Designing a nanobody against a DUF3303 domain-containing protein

A protein surface rich in lysine and arginine poses a mixed chemical problem: these side chains end in positive charges but have long, flexible, greasy stems. The site considered here, on a DUF3303 domain-containing protein from a Candidatus Bathyarchaeota archaeon, is such a surface, running from a helix into a loop.

Target sequence: MRYIAFWELDMGDMAKVVEKMKTRKKRLKTVLPPHGIGGQPKGFTIFETDREQDLVDYVAHYGPELRIKVYPIWESSKTIAAWEAANK

Starting nanobody: QVQLVETGGGLVQPGGSLKLSCAASGSSVSKYFMGWYRQAPGKQRELVATMDLKDSTDSEDSVKGRFTISRDNAKNTVYLQMNSLKPEDTAVYYCNAEDYLNPGENYWGQGTQVTVSS

Predicted structure:
Amino acid sequence: MRYIAFWELDMGDMAKVVEKMKTRKKRLKTVLPPHGIGGQPKGFTIFETDREQDLVDYVAHYGPELRIKVYPIWESSKTIAAWEAANK
Amino acid sequence: QVQLVETGGGLVQPGGSLKLSCAASGSSVSKYFMGWYRQAPGKQRELVATMDLKDSTDSEDSVKGRFTISRDNAKNTVYLQMNSLKPEDTAVYYCNAEDYLNPGENYWGQGTQVTVSS
Repeated sequence: MRYIAFWELDMGDMAKVVEKMKTRKKRLKTVLPPHGIGGQPKGFTIFETDREQDLVDYVAHYGPELRIKVYPIWESSKTIAAWEAANK
Repeated sequence: QVQLVETGGGLVQPGGSLKLSCAASGSSVSKYFMGWYRQAPGKQRELVATMDLKDSTDSEDSVKGRFTISRDNAKNTVYLQMNSLKPEDTAVYYCNAEDYLNPGENYWGQGTQVTVSS
């Protein structure tokens, strides 16, 4: 399953977050590396995992300094195909 | 920038042991998440064991207690000690390095074949 994670932090916590990056579990398959949203201490990354526990571990590892919202994502063509099938 | 070369693969009987080596050049292994992955015929590459920058390890449940990742910084080498080998451990084993600041920037060795058969 593919996910987008939006993350943000207070700039005073940057050093703590960078230190935590050295010890995270390497279970997520990165699709797009962390990207900053310009002018703000927030950004996003895109990754894949098939295990709910990997999502739990990801969020728990960085808390409370990094606030993370994780959403499943998919190609819009899948939504269109489902709509077409339902409206035959 | 880091180059990785695996050695130590071979044929071994069930219940046997094998130690894989991953020699690194171009950069220090201490700067990366180091890891071992494997790929059996017709399957996707899967995580076996990883070591973070503070020497904490993580491993796939099927190999816990049997496989141990370790690092020798003086030799710039990472190891995988494999004990109690089973036929299902048969695969090509790959060494991996990932930059902790750039997740998804992975460097791979060419792999070494491990075959567990009687």

All structures and binding effects described here are computed, and none comes from an experiment. Numbering is sequential along each chain, with no antibody scheme applied. Substitutions are always in the binder, and each variant is compared with its parent, the best design so far.

1. Problem: Binder Asp52 in CDR2 rests against target Thr23. What does D52N do? Solution: Predicted affinity is essentially unchanged, and the parent stays. Asn52 keeps the contact, although binder Glu60 and Glu98 lose salt bridges to target Arg27 and Lys26. The charge at position 52 appears dispensable.

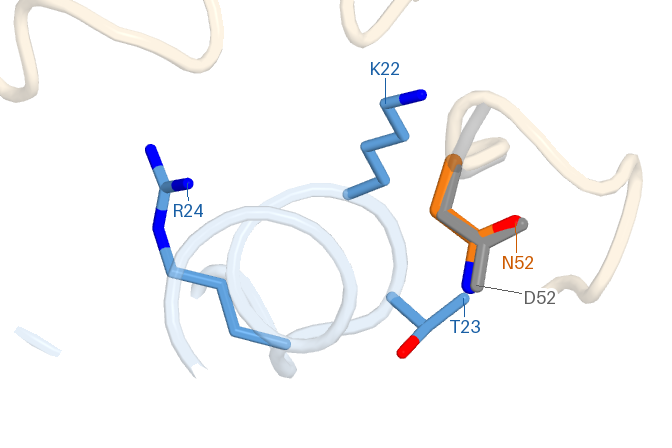
D52N is shown with target Lys22, Thr23 and Arg24, the old side chain in gray, the new one in orange and the target residues in blue. Dashes in these pictures mark polar contacts in a single prediction; the text counts only contacts that most of the models share.

2. Problem: Binder Thr50 in CDR2 touches target Lys26, while Tyr100 in CDR3 covers target Met21 and Lys22 and makes a backbone hydrogen bond to Arg24. How do T50V and Y100N fare? Solution: The pair is expected to hurt and is dropped. The variant cannot be placed reliably on the target. Losing the aromatic ring may matter, but so may losing the threonine hydroxyl.

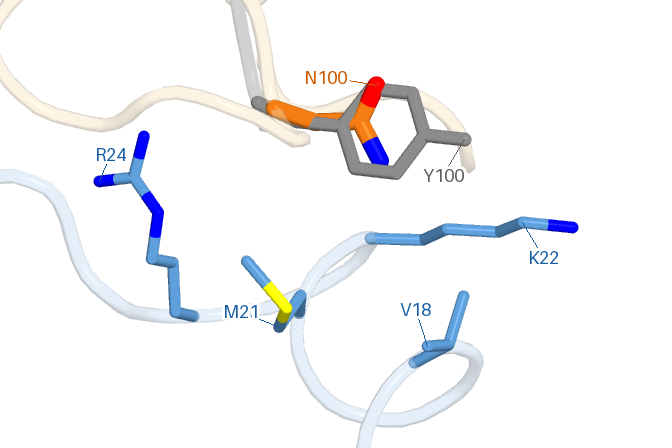
Y100N is shown with target Val18, Met21, Lys22 and Arg24.

3. Problem: Binder Lys54 in CDR2 pairs with target Glu19 and touches Thr23, and Tyr100 lies on the target helix. What follows from K54R and Y100W? Solution: Predicted affinity rises, and this variant becomes the parent. Arg54 keeps both contacts but nears the like charge of target Lys22. Trp100 reaches target Val18 as well as Met21 and Lys22, while Arg24 loses its bonds to binder position 100 and Glu98. Broader hydrophobic coverage is a plausible cause, though this variant cannot separate the substitutions.

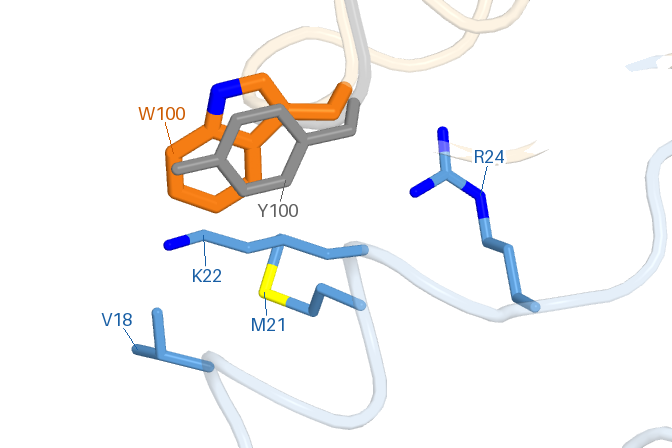
Y100W is shown with target Val18, Met21, Lys22 and Arg24.

4. Problem: Binder Ser56 in CDR2 has no lasting target contact, and Asn106 in CDR3 hydrogen-bonds to target Lys26. What do S56G and N106E bring? Solution: The variant is expected to be a stronger binder, and both substitutions are carried forward. Glu106 forms a salt bridge with target Lys26, and binder Glu98 regains its bridge to Arg24. Gly56 makes no lasting contact, so charge pairing is the likelier explanation, although a backbone effect remains possible.

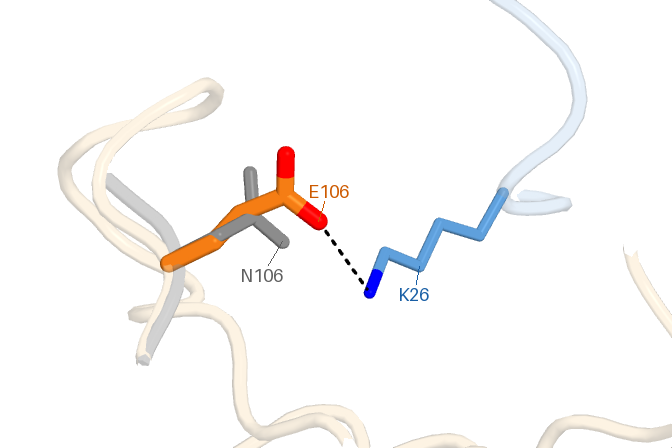
N106E is shown with target Lys26.

5. Problem: Binder Phe33 in CDR1 lies against target Lys22 and Arg24, and Glu106 pairs with Lys26. What is the effect of F33E and E106D? Solution: Predicted affinity decreases, so the parent stays. Glu33 touches target Lys26 and bridges to Arg24, while binder Glu98 switches its bridge from Arg24 to Lys26. Asp106 loses contact, probably because it is too short. Either that loss or the added charge at position 33 could be responsible.

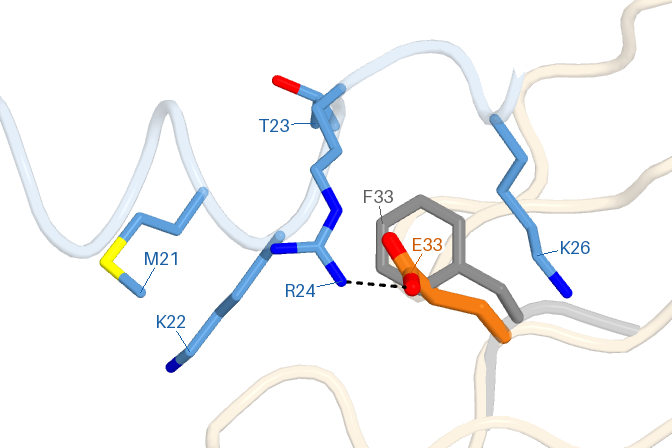
F33E is shown with target Met21, Lys22, Thr23, Arg24 and Lys26.

6. Problem: Binder Thr50 sits against target Lys26, and Leu101 in CDR3 grazes Met21. How do T50G and L101Y compare with the parent? Solution: They are predicted to diminish binding and are not kept. Tyr101 remains peripheral, and Gly50 has no side chain to offer target Lys26. That lost packing may outweigh a new bridge from binder Glu98 to the same lysine.

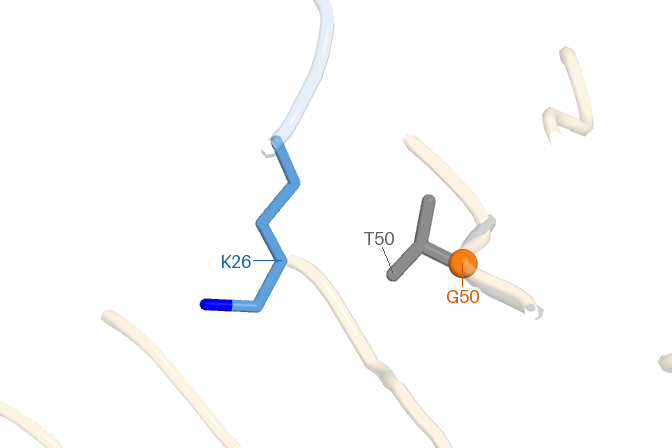
T50G is shown with target Lys26.

7. Problem: Binder Phe33 contacts target Lys22 and Arg24, and Asp58 in CDR2 pairs with Arg27. What happens with F33D and D58Y? Solution: Predicted affinity falls sharply, and the parent stands. Asp33 bridges to target Arg24 and makes a backbone hydrogen bond to Lys26. Tyr58 merely leans on Arg27, which also loses its hydrogen bond to the backbone of binder Ser59. The new bonds seem unable to replace the aromatic packing and the hold on Arg27.

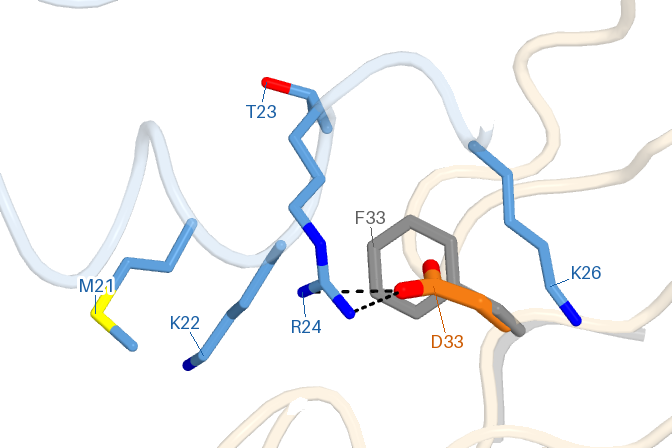
F33D is shown with target Met21, Lys22, Thr23, Arg24 and Lys26.

8. Problem: Binder Glu98 in CDR3 bridges to target Arg24 and lies along Lys26. What does E98Q change? Solution: This substitution is expected to hurt and is discarded. Gln98 still touches Lys26 but cannot form the bridge, and binder Pro103 slips from target Arg24 toward Pro33. Since glutamine is nearly the same size, the negative charge is probably what counts.

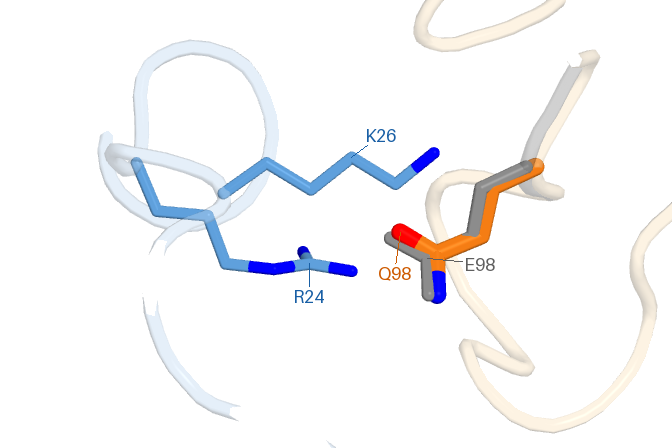
E98Q is shown with target Arg24 and Lys26.

9. Problem: Binder Asp52 meets target Thr23, and Leu101 brushes Met21. Where do D52T and L101F lead? Solution: A weaker binder is expected, so neither is retained. Thr52 keeps its contact, Phe101 finds no steady partner, and binder Pro103 leaves target Thr30. These small changes do not clearly explain the result.

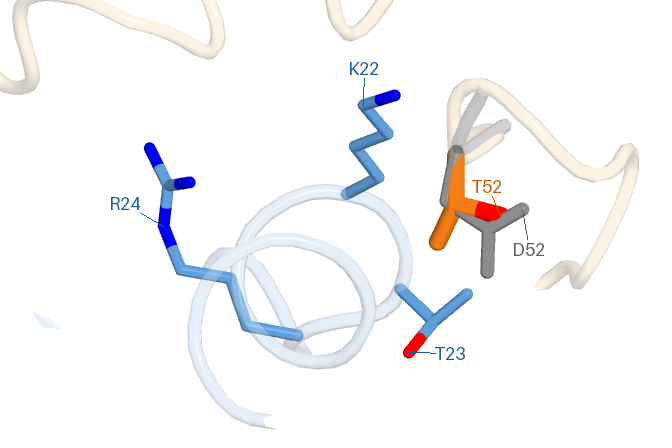
D52T is shown with target Lys22, Thr23 and Arg24.

10. Problem: Binder Phe33 rests on target Lys22 and Arg24. How does F33I fare? Solution: It is predicted to boost binding and gives the new parent. Ile33 contacts target Arg24 and Lys26, and the backbone of binder Asp99 gains a hydrogen bond to Arg24, although Pro103 leaves Thr30. A branched hydrocarbon seems to fit the stems of these basic residues better than a flat ring.

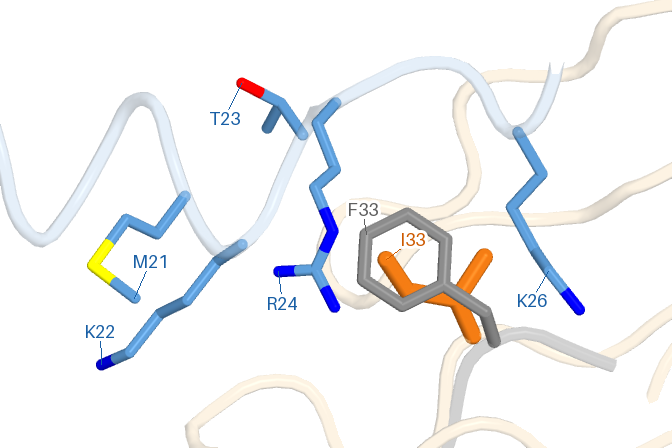
F33I is shown with target Met21, Lys22, Thr23, Arg24 and Lys26.

11. Problem: Binder Arg54 pairs with target Glu19, touches Thr23 and sits near Lys22. What does the reversal R54K do? Solution: Predicted affinity holds about level, and Arg54 stays. Lys54 keeps both contacts without the close like charge, and binder Leu47 gains contact with target Lys26. Either base appears to serve, which suggests that Trp100 drove the gain in variant 3.

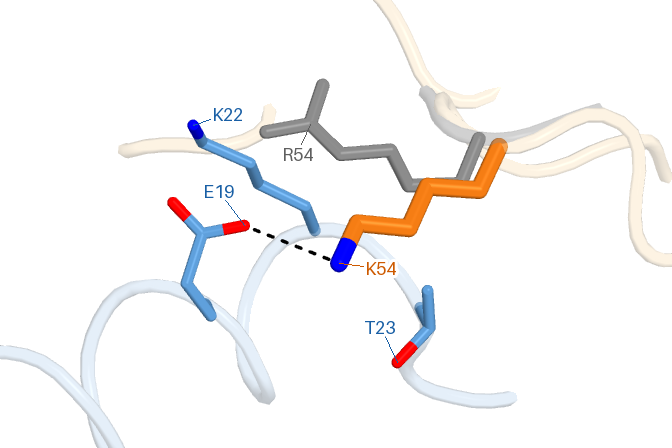
R54K is shown with target Glu19, Lys22 and Thr23.

12. Problem: Binder Asp99 in CDR3 hydrogen-bonds to target Arg24 through its backbone. What comes of D99E? Solution: Little change in binding is predicted, and the parent is retained. Glu99 makes the same bond, as is reasonable for a contact that does not use the side chain.

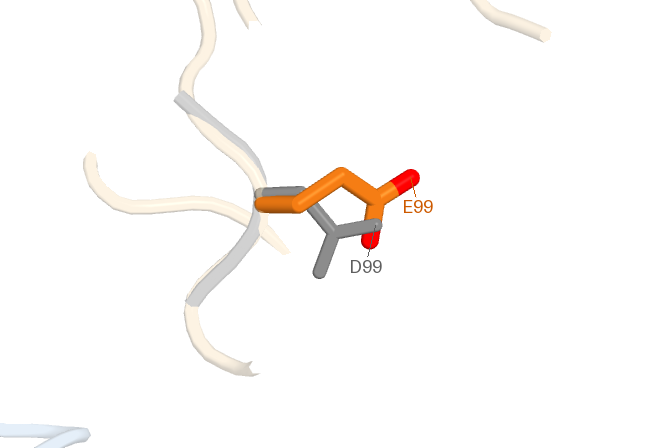
D99E is shown, with no target residue near enough to be drawn.

13. Problem: Binder Ile33 touches target Arg24 and Lys26, and Asp52 touches Thr23. What do I33T and D52T do together? Solution: The variant is expected to be a much weaker binder and is set aside. Thr52 adds contact with target Lys25, but Thr33 disengages, binder Thr50 leaves Lys26, and binder Leu47 and Ser59 release Arg27. Threonine may be too small and polar at position 33, though D52T could share the blame.

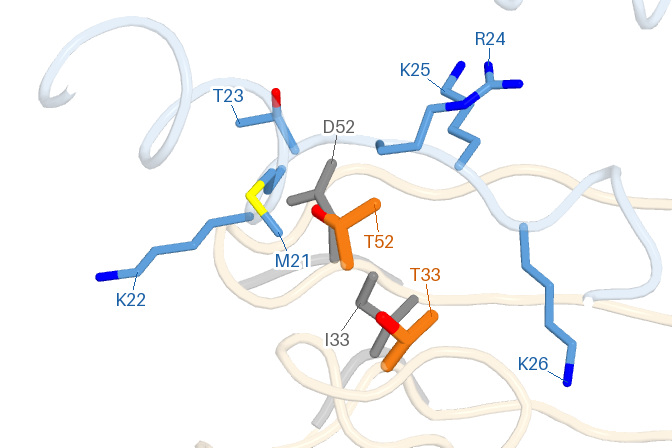
D52T and I33T are shown with target Met21, Lys22, Thr23, Arg24, Lys25 and Lys26.

14. Problem: Binder Pro103 in CDR3 nestles against target Arg24 and Pro34. What is the effect of P103G? Solution: Predicted affinity falls, and proline is kept. Gly103 only skims target Arg24, Thr30 and Pro33, while binder Glu98 gains a bridge to Lys26. The proline ring probably supplies both packing surface and loop stiffness.

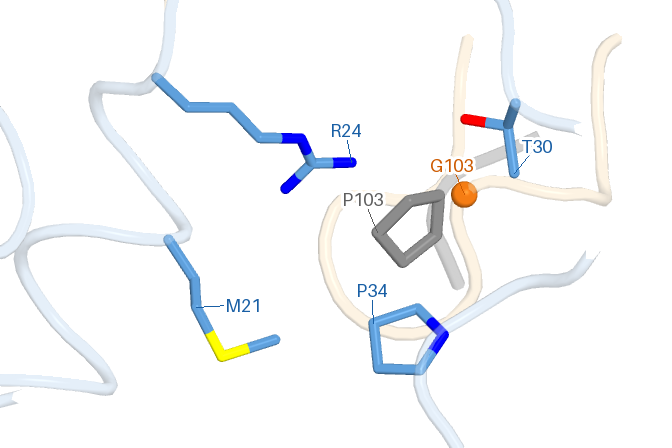
P103G is shown with target Met21, Arg24, Thr30 and Pro34.

15. Problem: Binder Ile33 and Pro103 both touch target Arg24, and also Lys26 and Pro34 respectively. How do I33K and P103V fare? Solution: They are predicted to diminish binding greatly and are dropped. The binder shifts position, with Lys33 hydrogen-bonding to the backbone of target Met21 and Arg24, and Val103 touching Thr30 and Pro34. Target Arg27 trades binder Asp58 and Ser59 for Tyr37 and Thr50. An extra positive charge amid basic residues may drive the shift, perhaps aided by the loss of proline.

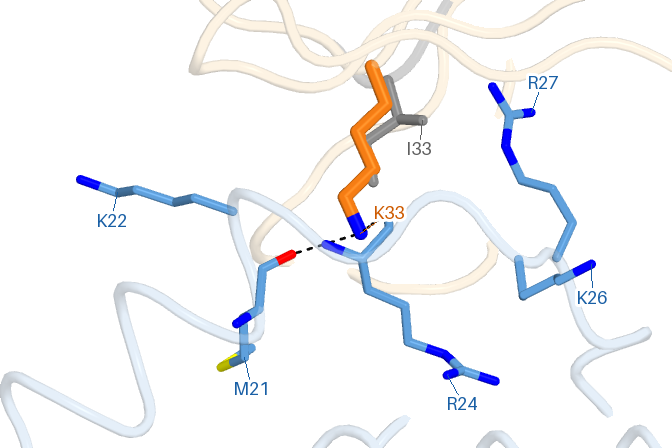
I33K is shown with target Met21, Lys22, Arg24, Lys26 and Arg27.

16. Problem: Binder Leu53 in CDR2 touches target Lys22 and shares a backbone hydrogen bond with it, while Asp58 touches Lys25 and pairs with Arg27. What follows from L53M and D58N? Solution: Predicted affinity decreases, leaving the parent in place. Met53 preserves both interactions, but Asn58 only grazes Lys25, and target Arg27 loses binder Leu47 and Ser59 along with the bridge. The missing charge at position 58 is the likelier cause.

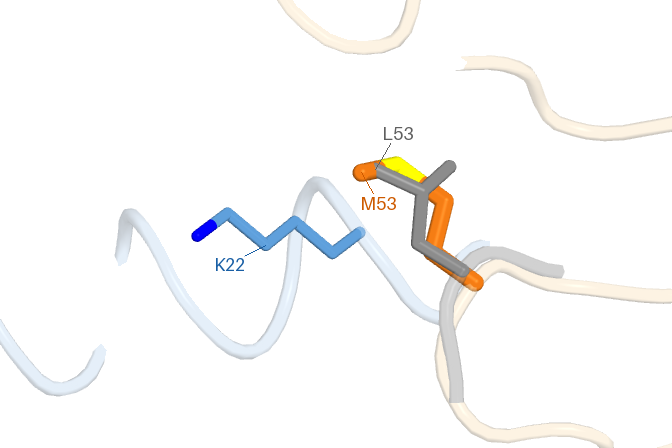
L53M is shown with target Lys22.

17. Problem: Binder Leu53 holds target Lys22, and Asn102 in CDR3 lightly touches Arg24. What do L53F and N102H bring? Solution: The pair is expected to hurt and is not adopted. Phe53 keeps the leucine's contacts, His102 has no steady partner, and binder Asp99 loses its backbone bond to target Arg24. A disturbed CDR3 is one possible reason.

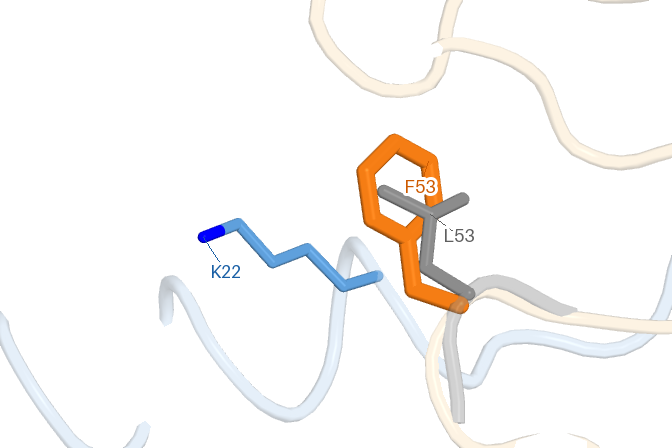
L53F is shown with target Lys22.

18. Problem: Binder Ile33 lies against target Arg24 and Lys26, and Asn96 in CDR3 hydrogen-bonds to Lys26. What happens with I33V and N96K? Solution: Predicted affinity falls steeply, and the parent remains. The binder moves, leaving Val33 with glancing contacts and Lys96 with nothing steady. Binder Thr50 and Asp52 engage target Lys25, while Asp58 loses its bridge to Arg27. Repulsion between Lys96 and target Lys26 is plausible, and the smaller valine may contribute.

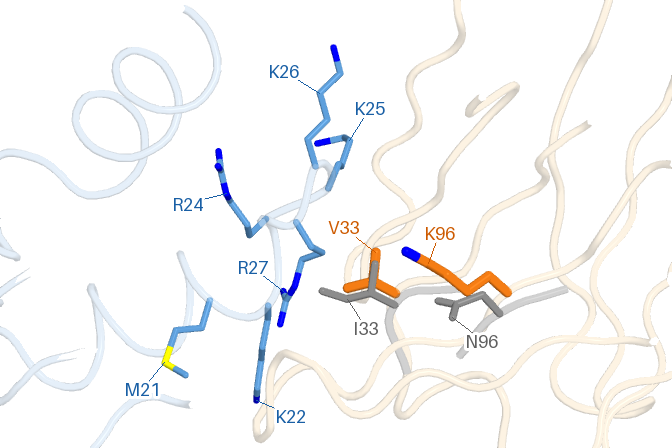
I33V and N96K are shown with target Met21, Lys22, Arg24, Lys25, Lys26 and Arg27.

The best design overall is variant 10, which carries F33I, K54R, S56G, Y100W and N106E. It is expected to be a much stronger binder than the starting nanobody, and its interface is modelled with confidence.

Final sequence: QVQLVETGGGLVQPGGSLKLSCAASGSSVSKYIMGWYRQAPGKQRELVATMDLRDGTDSEDSVKGRFTISRDNAKNTVYLQMNSLKPEDTAVYYCNAEDWLNPGEEYWGQGTQVTVSS

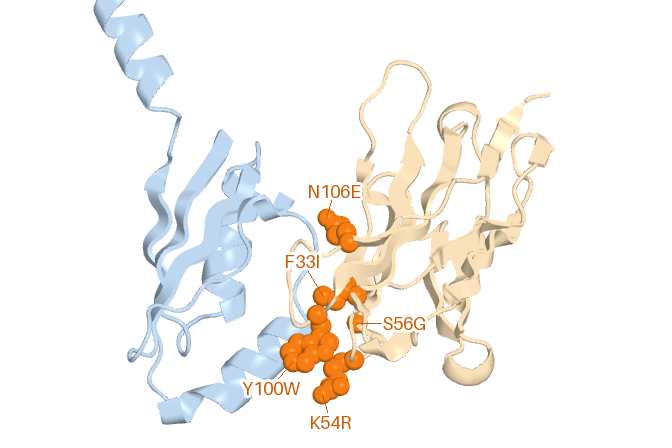
The whole final complex is shown with the target in pale blue, the binder in pale orange and the side chains that differ from the start as orange spheres.

For this target, the predictions favor acidic partners for the basic loop: binder Glu98 for target Arg24, Glu106 for Lys26, and Asp58 with Glu60 for Arg27. Binder Asn96 and Tyr37 add hydrogen bonds to target Lys26. Packing appears just as important, with binder Ile33 against target Arg24 and Lys26, Thr50 against Lys26, Pro103 against Arg24 and Pro34, and the large ring of Trp100 over Val18, Met21 and Lys22. Binder position 54 accepts lysine or arginine opposite target Glu19.

The predictions argue against neutralizing binder Glu98 or removing the ring of Pro103. With less certainty, because these substitutions come in pairs, they also disfavor charged or smaller residues at binder position 33, lysine at 96, a shorter acid at 106, loss of the acid at 58 and replacement of Thr50.